The only positively charged residue at this site is an arginine, set in a loop beside a largely greasy patch of helix and strand, with acidic residues close by. It belongs to the target, an NTF2 domain-containing protein from Pneumocystis, and a binder must come to terms with both its charge and its oily surroundings. The binder here is a nanobody, a single antibody domain that reaches its target mainly through three loops. Everything below is computed, not measured: the complexes are modelled, and a change in predicted binding means only that a structure prediction model rates a variant's interface higher or lower. Whether any of these designs binds in reality is unknown.

The target sequence, which may be one domain of a longer protein, is: MSEYRNLIDVISKGAESFINIFFKCMDNNRDILHQFYRPFSTIVWNGNAFVGLSYAEFVKRLPNSHHEVQSFDCHPIISSMNQDGTCTIILVVSGSVQYGNESQLRGFSIWKDQELII

The starting nanobody is: QVQLQESGGGLVQPGGSLRLSCAASGRTSNIALGSWFRQAPGKEREFVATANLVYGRTFYADSVQGRFTVSRDNAKNTVYLQMNSLKPEDTAVYYCAIRKGIGLFLSDYYWGQGTQVTVSS

Modelled complex:
């Protein structure tokens, strides 16, 4: 119980840090987003599924953005570690985004698997 | 952006030892994992060992547990693989691989070019 709670605390802090970096890159420097994806990584952006680097390439075609994260959830897969001792988590993020010079905010949601060092 | 060079491979008799080195150059900041993989002819590349450079943990494939030790030299951006009690089954090209850290999250692997290890009598 306490080992699992300690893991959850580490993962939550790590996920928060990753989310901040990820959306700063999304808003300010999309060219480096490929570093967040492996060839078989998955992401669901607003219900649209992407595999590998295709999401990073897709995002380059979107208007300039400003994201505000309103909530996130993360869930580790405790039953197995990856062979290199990392842990894969499921990350779900939602909030609002402003595109270009639009005054109106849009909702967004992203579902992503992510490997985490522990 | 980061370049890896393995060294220390060669021909050795069964029961012998070798020490592989992996020197990182270029943009070496934020390296979080140092790993070794190997590929025998006609087989898929397989995991051998990982050093977690953030928390200091090590992980090994079952086939090498107790015989191989992965370590690092913090000052030199170098990861080592000490291979003891070598068997013919350990014959392969050994690849160094690293992952950089973004907070607690990891990049994809950056790969070295490989070094040949041959164990035969």
């Amino acid at each position: 119980m306490s080992e699992y709670r300690n893991l959850i605390d580490v993962i939550s802090k790590g996920a928060e840090s990753f989310i901040n970096i990820f959306f700063k890159c999304m808003d300010n420097n999309r060219d480096i987003l490929h570093q967040f994806y492996r060839p078989f990584s998955t992401i669901v952006w607003n219900g649209n599924a992407f595999v590998g680097l295709s999401y990073a390439e897709f995002v380059k075609r979107l208007p300039n953005s400003h994201h505000e994260v309103q909530s996130f959830d993360c869930h580790p897969i405790i039953s197995s570690m990856n062979q290199d001792g990392t842990c894969t988590i499921i990350l779900v993020v939602s909030g609002s985004v402003q595109y270009g010079n639009e005054s109106q905010l849009r909702g967004f949601s992203i579902w992503k698997d992510q490997e985490l060092i522990i | 952006q980061v370049q890896l060079q393995e060294s220390g491979g060669g021909l050795v008799q069964p029961g012998g030892s070798l020490r592989l080195s992996c020197a990182a150059s270029g943009r070496t900041s934020n390296i979080a994992l140092g790993s070794w993989f190997r590929q025998a002819p006609g087989k898929e590349r397989e995991f051998v060992a990982t050093a977690n450079l953030v928390y200091g943990r090590t992980f090994y494939a079952d086939s090498v547990q107790g015989r191989f030790t992965v370590s690092r030299d913090n000052a030199k951006n170098t990861v080592y693989l000490q291979m003891n009690s070598l068997k013919p089954e350990d014959t392969a090209v050994y690849y160094c691989a690293i992952r950089k850290g973004i907070g607690l999250f990891l990049s994809d692997y950056y790969w070295g070019q490989g070094t040949q290890v041959t164990v035969s009598s």

Numbering runs sequentially along each chain and does not follow an antibody scheme. The arginine is Arg38 of the target. In the starting model, most of the contact comes from the binder's third loop. Its Phe105 sits among the target's Gly14, Ala15, Phe18, Ile89, Gln114 and Leu116, while its Asp108 forms a salt bridge with Arg38. Its Arg99 pairs with the target's Glu115, although it also lies near the like charge of Arg38. The second loop supplies Asn52 and Arg57, whose side chains hydrogen-bond to the backbone of the target's Ile118. Framework residue Phe47 and second-loop residues Thr50 and Phe59 line up against the target loop around Asp84. This design is the first incumbent.

The first candidate carries L106E + D108Q, both in the third loop. Leu106 rests against the target's Thr86 and Ile117, and Asp108 holds the salt bridge with Arg38.

The candidate underperforms the incumbent in silico, and the incumbent stays. The model gives no reliable placement for the new side chains, so their contacts cannot be read. A plausible reason is that Glu106 brings a negative charge to a spot beside Ile117 that had suited a greasy side chain, but the pair cannot be separated.

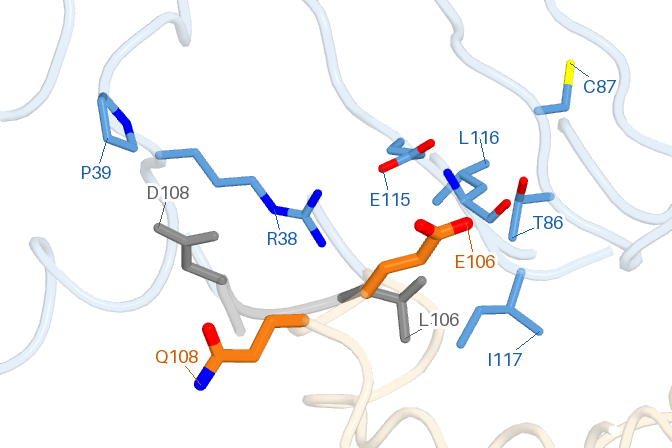
Close-up of L106E + D108Q, with the old side chains in gray, the new ones in orange and the target's residues, including Arg38, Thr86, Glu115 and Ile117, in blue. The close-ups each come from a single predicted structure, whose polar contacts are dashed; the text follows the consensus of the predictions, so the two can differ.

Next comes R99W, a single substitution in the third loop. Arg99 forms the salt bridge with the target's Glu115 and lies close to Arg38.

Against the incumbent, this candidate underperforms in silico by a wide margin and is dropped. Its pose is too uncertain to interpret contact by contact. Tryptophan is bulky and uncharged, so it probably cannot stand in for the ion pair with Glu115.

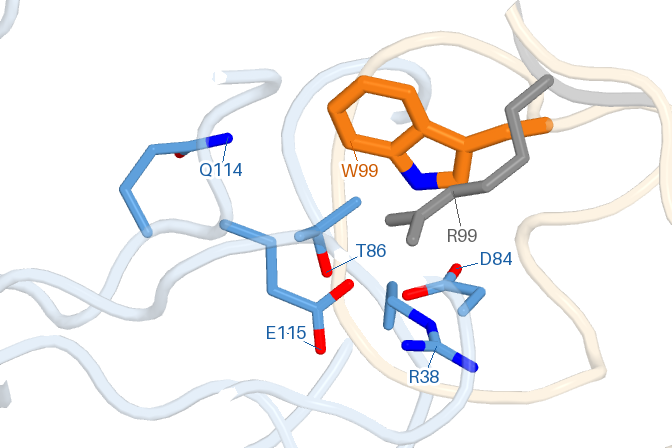
Close-up of R99W, laid onto the earlier design's pose, with the target's Arg38, Asp84, Thr86, Gln114 and Glu115.

The following candidate combines T50I in the second loop with F105L in the third. Thr50 touches the target's Asp84, and Phe105 fills the greasy patch described above.

It falls far below the incumbent, which it underperforms in silico, and neither substitution is kept. No dependable pose emerges. Leucine is smaller than phenylalanine and has no aromatic ring, so it may fill the patch less well, though T50I could share the blame.

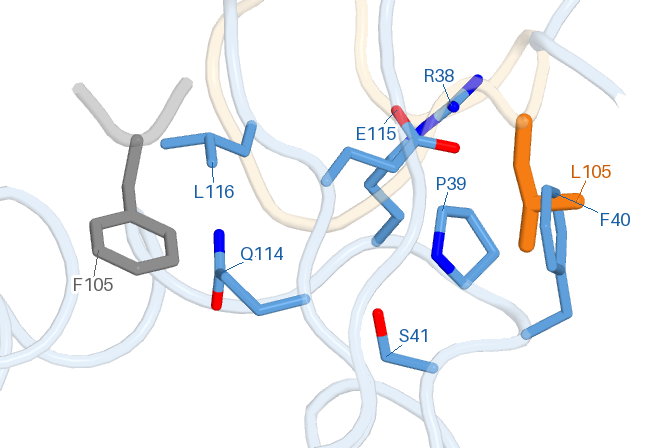
Close-up of F105L, laid onto the earlier design's pose, with target residues including Arg38, Phe40, Gln114 and Leu116.

L104G strips a third-loop position of its side chain. Leu104 lies against the target's Gly14, and its backbone hydrogen-bonds with the backbone of Ile117.

In silico the candidate roughly matches the incumbent, and Leu104 is retained. The contact with Gly14 disappears, but the backbone bond to Ile117 persists. This suggests that the leucine side chain contributes little here.

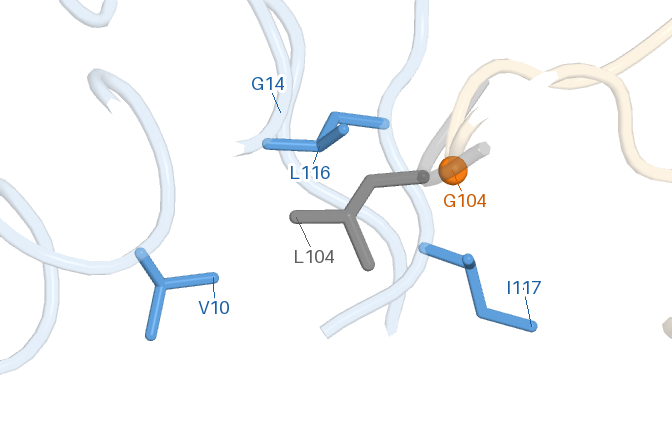
Close-up of L104G, with the target's Val10, Gly14, Leu116 and Ile117.

The same position is then tested with L104V, which trims leucine to a smaller greasy side chain. The starting contacts are again Gly14 and the backbone of Ile117.

Once more the result is level with the incumbent in silico, and the substitution is not carried forward. Val104 keeps both contacts and adds Leu116, while the binder's Phe105 gains the target's Ile21. Valine is still greasy, which probably explains why so little changes.

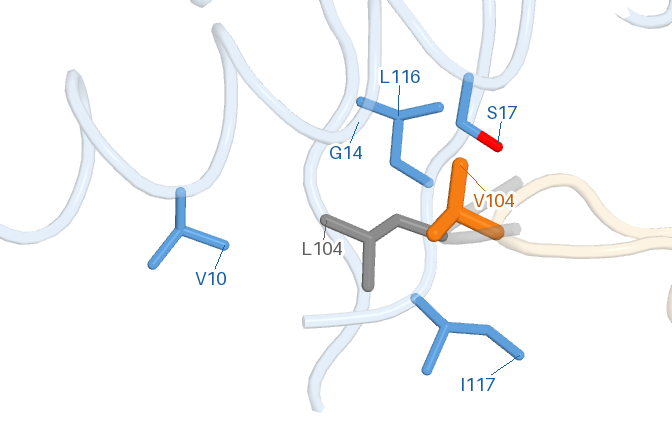
Close-up of L104V, with the target's Val10, Gly14, Ser17, Leu116 and Ile117.

Y109D turns to the far end of the third loop. Tyr109 lies against the target's Arg38 and hydrogen-bonds to Asp84.

The candidate neither outperforms nor underperforms the incumbent in silico to any real degree, so Tyr109 stays. Asp109 forms a salt bridge with Arg38. Elsewhere, the binder's Leu106 gains backbone hydrogen bonds to Gln114 and Glu115, while Asn52 loses its bond to Ile118 and Asp108 its packing on Arg38. The new attraction between opposite charges may offset what the tyrosine gave up.

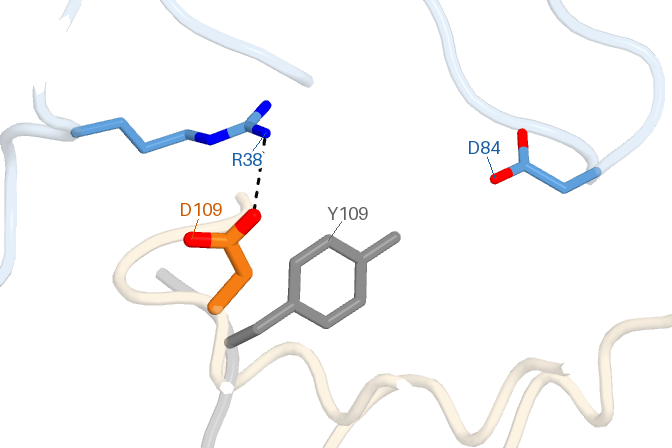
Close-up of Y109D, with the target's Arg38 and Asp84.

A broader candidate carries L33Y + V54Y + Y55S + L104F, spanning all three loops. Leu33 only grazes the target's Asp84 and Thr86, and Val54 has an equally light touch on Ile117. Tyr55 rests on Ile117 and Ile118, and Leu104 has the contacts already described.

Taken together, these substitutions underperform the incumbent in silico, and all four are set aside. The modelled interface is too unsure to show what replaces the old contacts. Three of the four add bulk, so crowding is a possible cause, but nothing here isolates it.

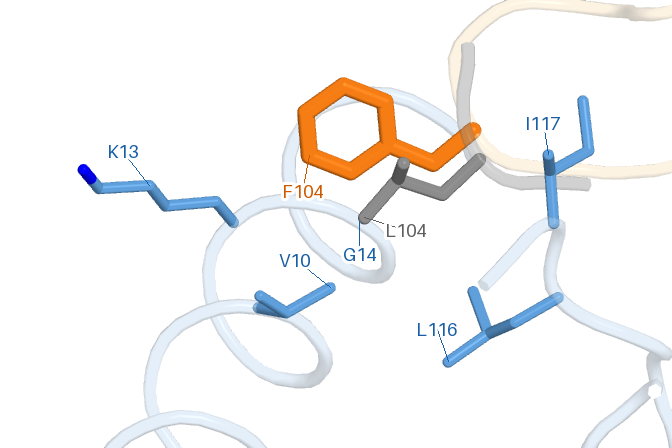
Close-up of L104F, with the target's Val10, Lys13, Gly14, Leu116 and Ile117.

Another set of four follows: L33A + G34A + R57L + Y109R. Leu33 makes its light contact, Gly34 has no lasting one, Arg57 hydrogen-bonds to the backbone of the target's Ile118, and Tyr109 engages Arg38 and Asp84.

This candidate also underperforms in silico, leaving the incumbent unchanged. Its contacts cannot be trusted in detail. Arg109 would place a positive charge near the target's Arg38, and that repulsion is a likely contributor, though the other three changes cannot be excluded.

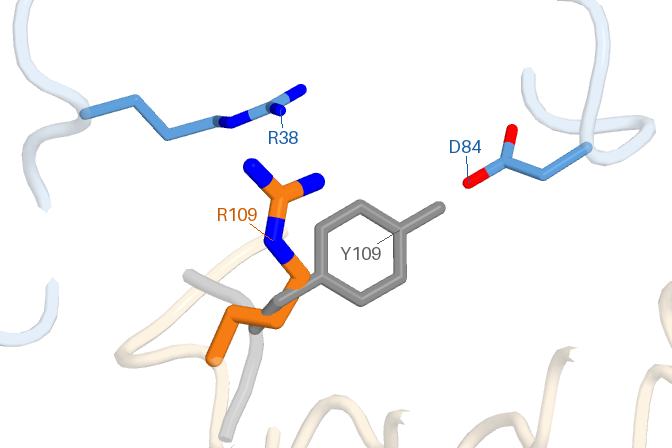
Close-up of Y109R, laid onto the earlier design's pose, with the target's Arg38 and Asp84.

S107T adds one methyl group in the third loop. Ser107 makes only a marginal contact with the target's Gln35.

The candidate outperforms the incumbent in silico and replaces it, so Thr107 is carried forward. Thr107 itself still only skims Gln35. The differences lie nearby: the binder's Arg99 now packs on Glu115, Ile102 reaches Phe18, and the backbone of residue 106 bonds to Gln114, while Leu104 leaves Gly14. The direct contacts of Thr107 do not explain the gain.

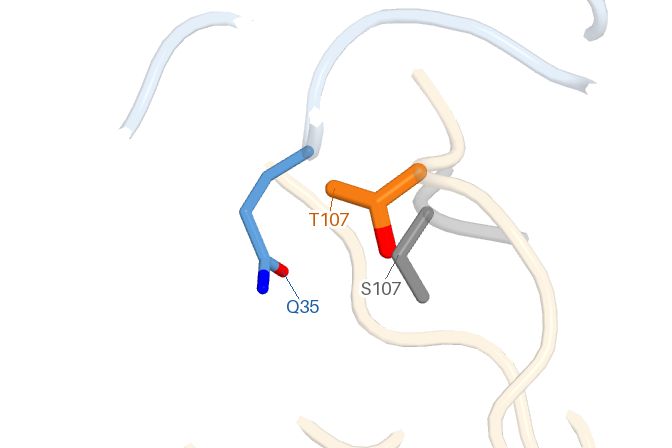
Close-up of S107T, with the target's Gln35.

On this new incumbent, Y55R + D108H pairs a second-loop change with one in the third. Tyr55 now rests on the target's Ile118. Asp108 lies against Tyr37 and Arg38, and its backbone bonds with that of Gln35.

Here too the candidate outperforms the incumbent in silico, and both substitutions are carried forward. Arg55 packs on Ile117, and His108 on Gln35 and Phe36. Thr107 now reaches Phe18, and Tyr109 gains a backbone bond with Gln35 and packing on Arg38, although Arg57 loses its bond to Ile118. The aromatic ring of histidine may suit Phe36, but the pair is untested apart.

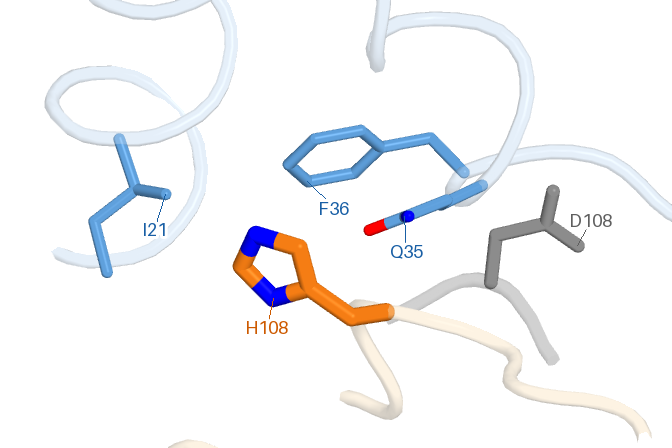
Close-up of D108H, with the old binder laid onto the new pose and the target's Ile21, Gln35 and Phe36.

L33V + Y109F makes two modest-looking changes. Leu33 packs on the target's Ile117, while Tyr109 packs on Arg38 and shares a backbone bond with Gln35.

The pair underperforms the incumbent in silico by a large margin, and neither is kept. Val33 still meets Ile117, but Phe109 has no lasting contact, even as the binder's Arg99 gains a salt bridge with Asp84. Losing the tyrosine hydroxyl leaves a less polar ring in a polar setting, which makes Y109F the likelier culprit without proving it.

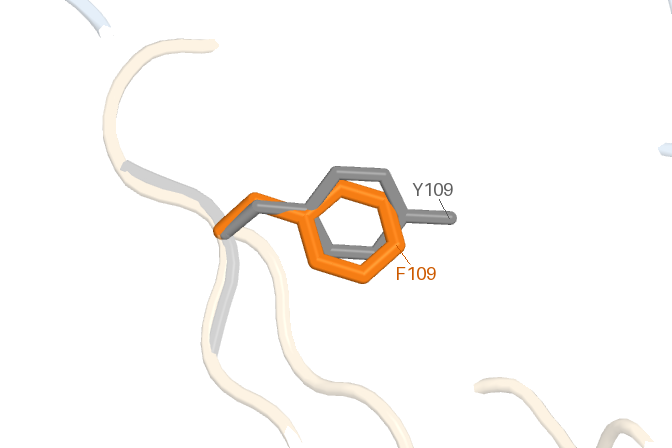
Close-up of Y109F, with the old binder laid onto the new pose and no target residue near enough to be drawn.

Four third-loop substitutions arrive together in R99H + L104V + F105Y + Y110F. Arg99 holds its salt bridge with the target's Glu115, and Leu104 touches Val10 while keeping its backbone bond to Ile117. Phe105 fills the greasy patch, now including Ile11, and Tyr110 lies on Gln35.

The candidate performs about as well as the incumbent in silico, and none of the four is adopted. His99 gives up the salt bridge and merely brushes Arg38. Tyr105 keeps every contact of the phenylalanine and adds a hydrogen bond to the backbone of Ile11. Val104 and Phe110 hold their places. The added bond may compensate for the lost ion pair, but the individual effects remain hidden.

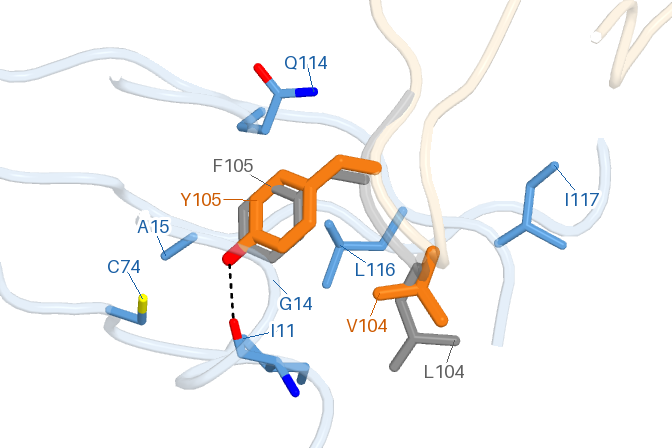
Close-up of F105Y + L104V, with target residues including Ile11, Gly14, Ala15, Gln114 and Ile117.

T107S takes the methyl group at position 107 away again. In the incumbent, Thr107 packs on the target's Phe18.

On its own, this substitution makes the candidate underperform far below the incumbent in silico, so threonine remains. Ser107 has no steady contact. Phe105 also loses Ile11, His108 loses Phe36, and Tyr109 loses its backbone bond with Gln35. Serine is smaller and lacks the methyl that could meet Phe18, a likely reason for the drop.

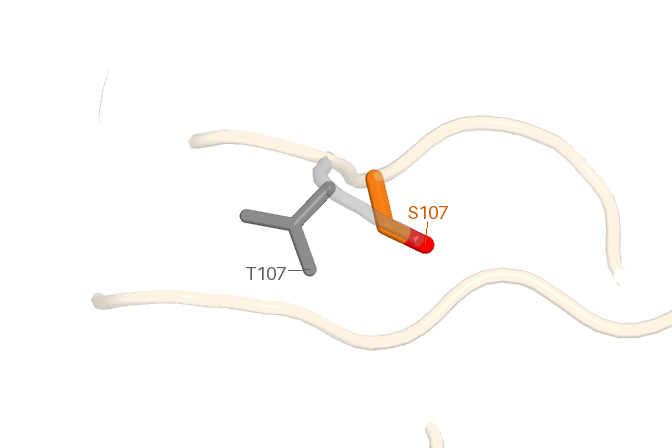
Close-up of T107S, with the old binder laid onto the new pose and no target residue near enough to be drawn.

The next candidate joins R57H in the second loop to I102R + L104H + L106I in the third. Arg57 has no lasting contact, and Ile102 packs on the target's Ser17 and Ile21. Leu104 touches Val10 and bonds through its backbone to Ile117. Leu106 packs on Thr86, Glu115 and Ile117, with backbone bonds to Gln114 and Glu115.

Together they outperform the incumbent in silico, and all four are carried forward. His57 remains without contact, and Arg102 still meets Ile21. The side chain of His104 adds a hydrogen bond to the backbone of Ile117, while Ile106 keeps everything except Thr86. Arg99 also gains a salt bridge with Asp84, and Tyr109 spreads onto Phe36 and Tyr37. Histidine can form a side-chain hydrogen bond that leucine cannot, which may help, but no single change has earned the credit.

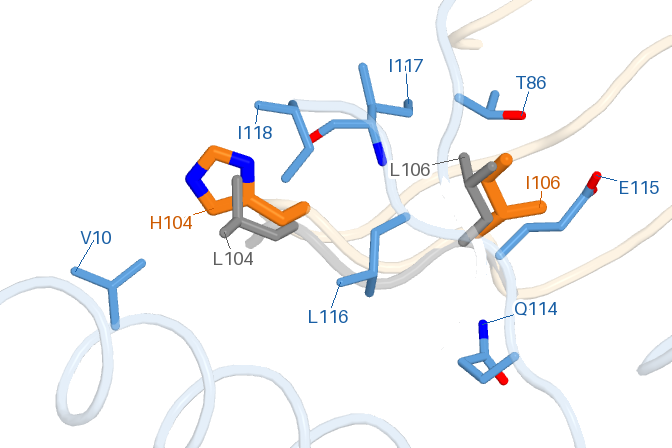
Close-up of L106I + L104H, with target residues including Val10, Thr86, Gln114, Glu115 and Ile117.

T107P + Y109R alters two neighbouring parts of the third loop. Thr107 packs on the target's Phe18. Tyr109 now covers Phe36, Tyr37, Arg38 and Glu115, with a hydrogen bond to Glu115 and a backbone bond with Gln35.

The result underperforms the incumbent in silico by a wide margin, and both substitutions are rejected. The model cannot place the altered loop with confidence. Arg109 again sets like charge near Arg38, a probable penalty, though T107P may matter just as much.

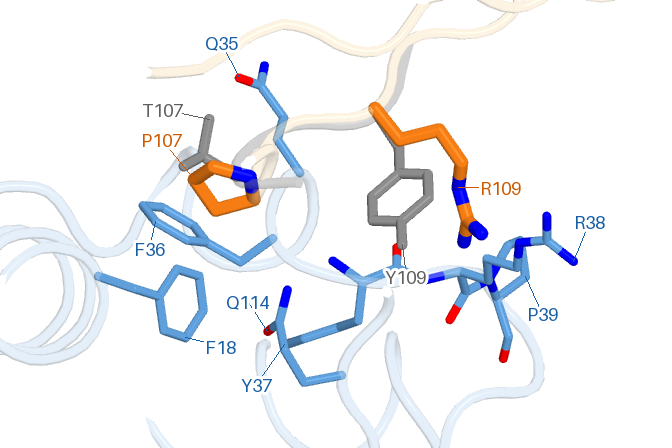
Close-up of Y109R + T107P, laid onto the earlier design's pose, with target residues including Phe18, Gln35, Phe36, Arg38 and Gln114.

I106F enlarges one greasy side chain. Ile106 packs on the target's Glu115 and Ile117, and its backbone bonds to Gln114 and Glu115.

This single change leaves the candidate far behind the incumbent, underperforming in silico, and Ile106 stays. No trustworthy pose is available. Phenylalanine is greasy too, so its greater size is the likelier problem.

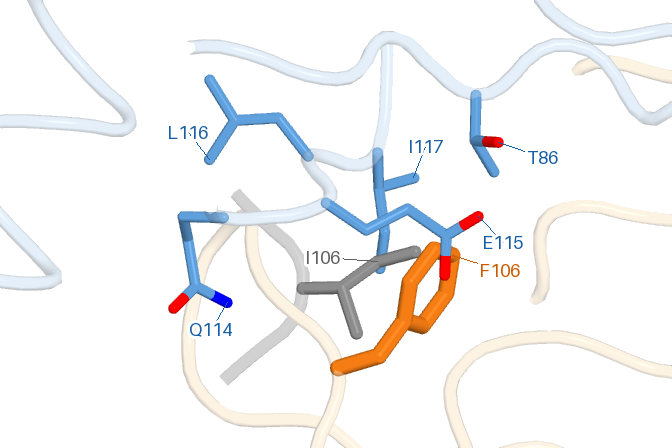
Close-up of I106F, with the target's Thr86, Gln114, Glu115, Leu116 and Ile117.

T50V + R99F + R102Y + Y109F changes one second-loop and three third-loop positions. Thr50 touches the target's Asp84, Arg99 forms salt bridges with Asp84 and Glu115, and Arg102 packs on Ile21. Tyr109 has the broad set of contacts just described.

The candidate underperforms the incumbent in silico, again by a large margin, and nothing is carried forward. Its contacts are unresolved. Phe99 has no charge with which to pair with the two acids, a likely part of the loss, but four changes at once prevent a firm assignment.

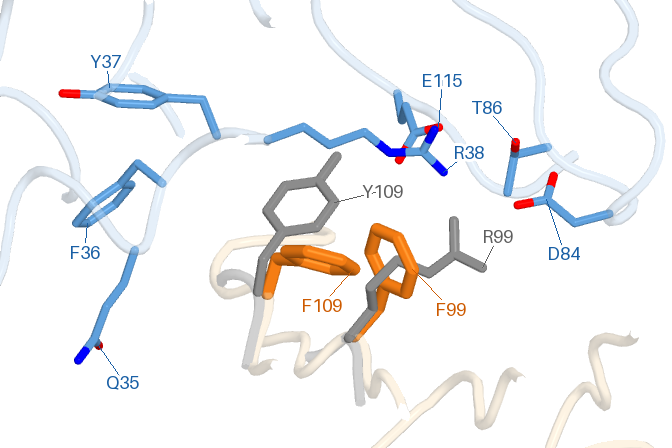
Close-up of Y109F + R99F, laid onto the earlier design's pose, with target residues including Gln35, Arg38, Asp84 and Glu115.

The overall best design is therefore the incumbent that carries Y55R + R57H + I102R + L104H + L106I + S107T + D108H. It outperforms the starting nanobody in silico by a large margin, and its predicted interface is held with moderate confidence. Its sequence is: QVQLQESGGGLVQPGGSLRLSCAASGRTSNIALGSWFRQAPGKEREFVATANLVRGHTFYADSVQGRFTVSRDNAKNTVYLQMNSLKPEDTAVYYCAIRKGRGHFITHYYWGQGTQVTVSS

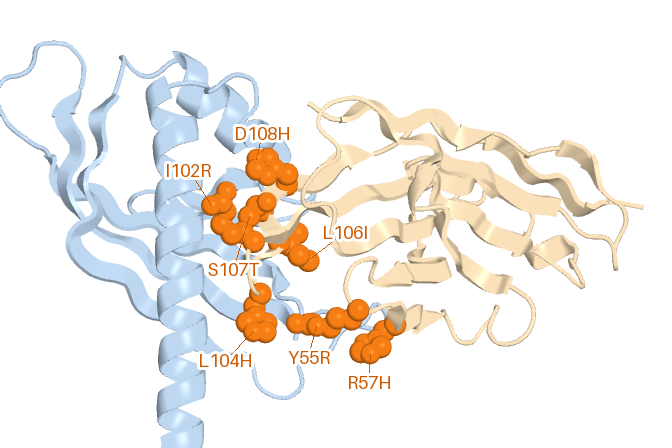
The whole final complex, with the target in pale blue, the binder in pale orange and the side chains that differ from the start as orange spheres.

For this target, the predictions favor a third loop that combines a greasy core with well-placed polar groups. Position 105 wants a large aromatic side chain: phenylalanine fills the patch between the helices and strands, and tyrosine appears tolerable, while leucine appears only in a failed pair. Position 106 favors a branched, medium-sized greasy residue, leucine or isoleucine. Phenylalanine fails there on its own, and glutamate fares poorly in company. Position 107 gives the clearest lesson, since threonine beats serine in both directions.

Around the charged residues, arginine at 99 suits the target's Asp84 and Glu115. Tryptophan there is strongly disfavored, and phenylalanine falls in a losing set; histidine holds level only alongside other changes. Tyrosine is the safest choice at 109. Aspartate matched it in the starting design, but both sets with phenylalanine and both with arginine lost, and arginine would face the target's Arg38.

Position 104 is forgiving, as its backbone bond to Ile117 survives glycine, valine and histidine, though phenylalanine appears in a losing set. Arginine at 55 and histidine at 108 succeed as a pair, and arginine at 102 succeeds within a group, so their separate worth is open. Threonine at 50 is best left alone for now, because isoleucine and valine there appear only in sets that fell far behind. Above all, the predictions advise against extra bulk at 106, lost positive charge at 99, and added positive charge beside Arg38.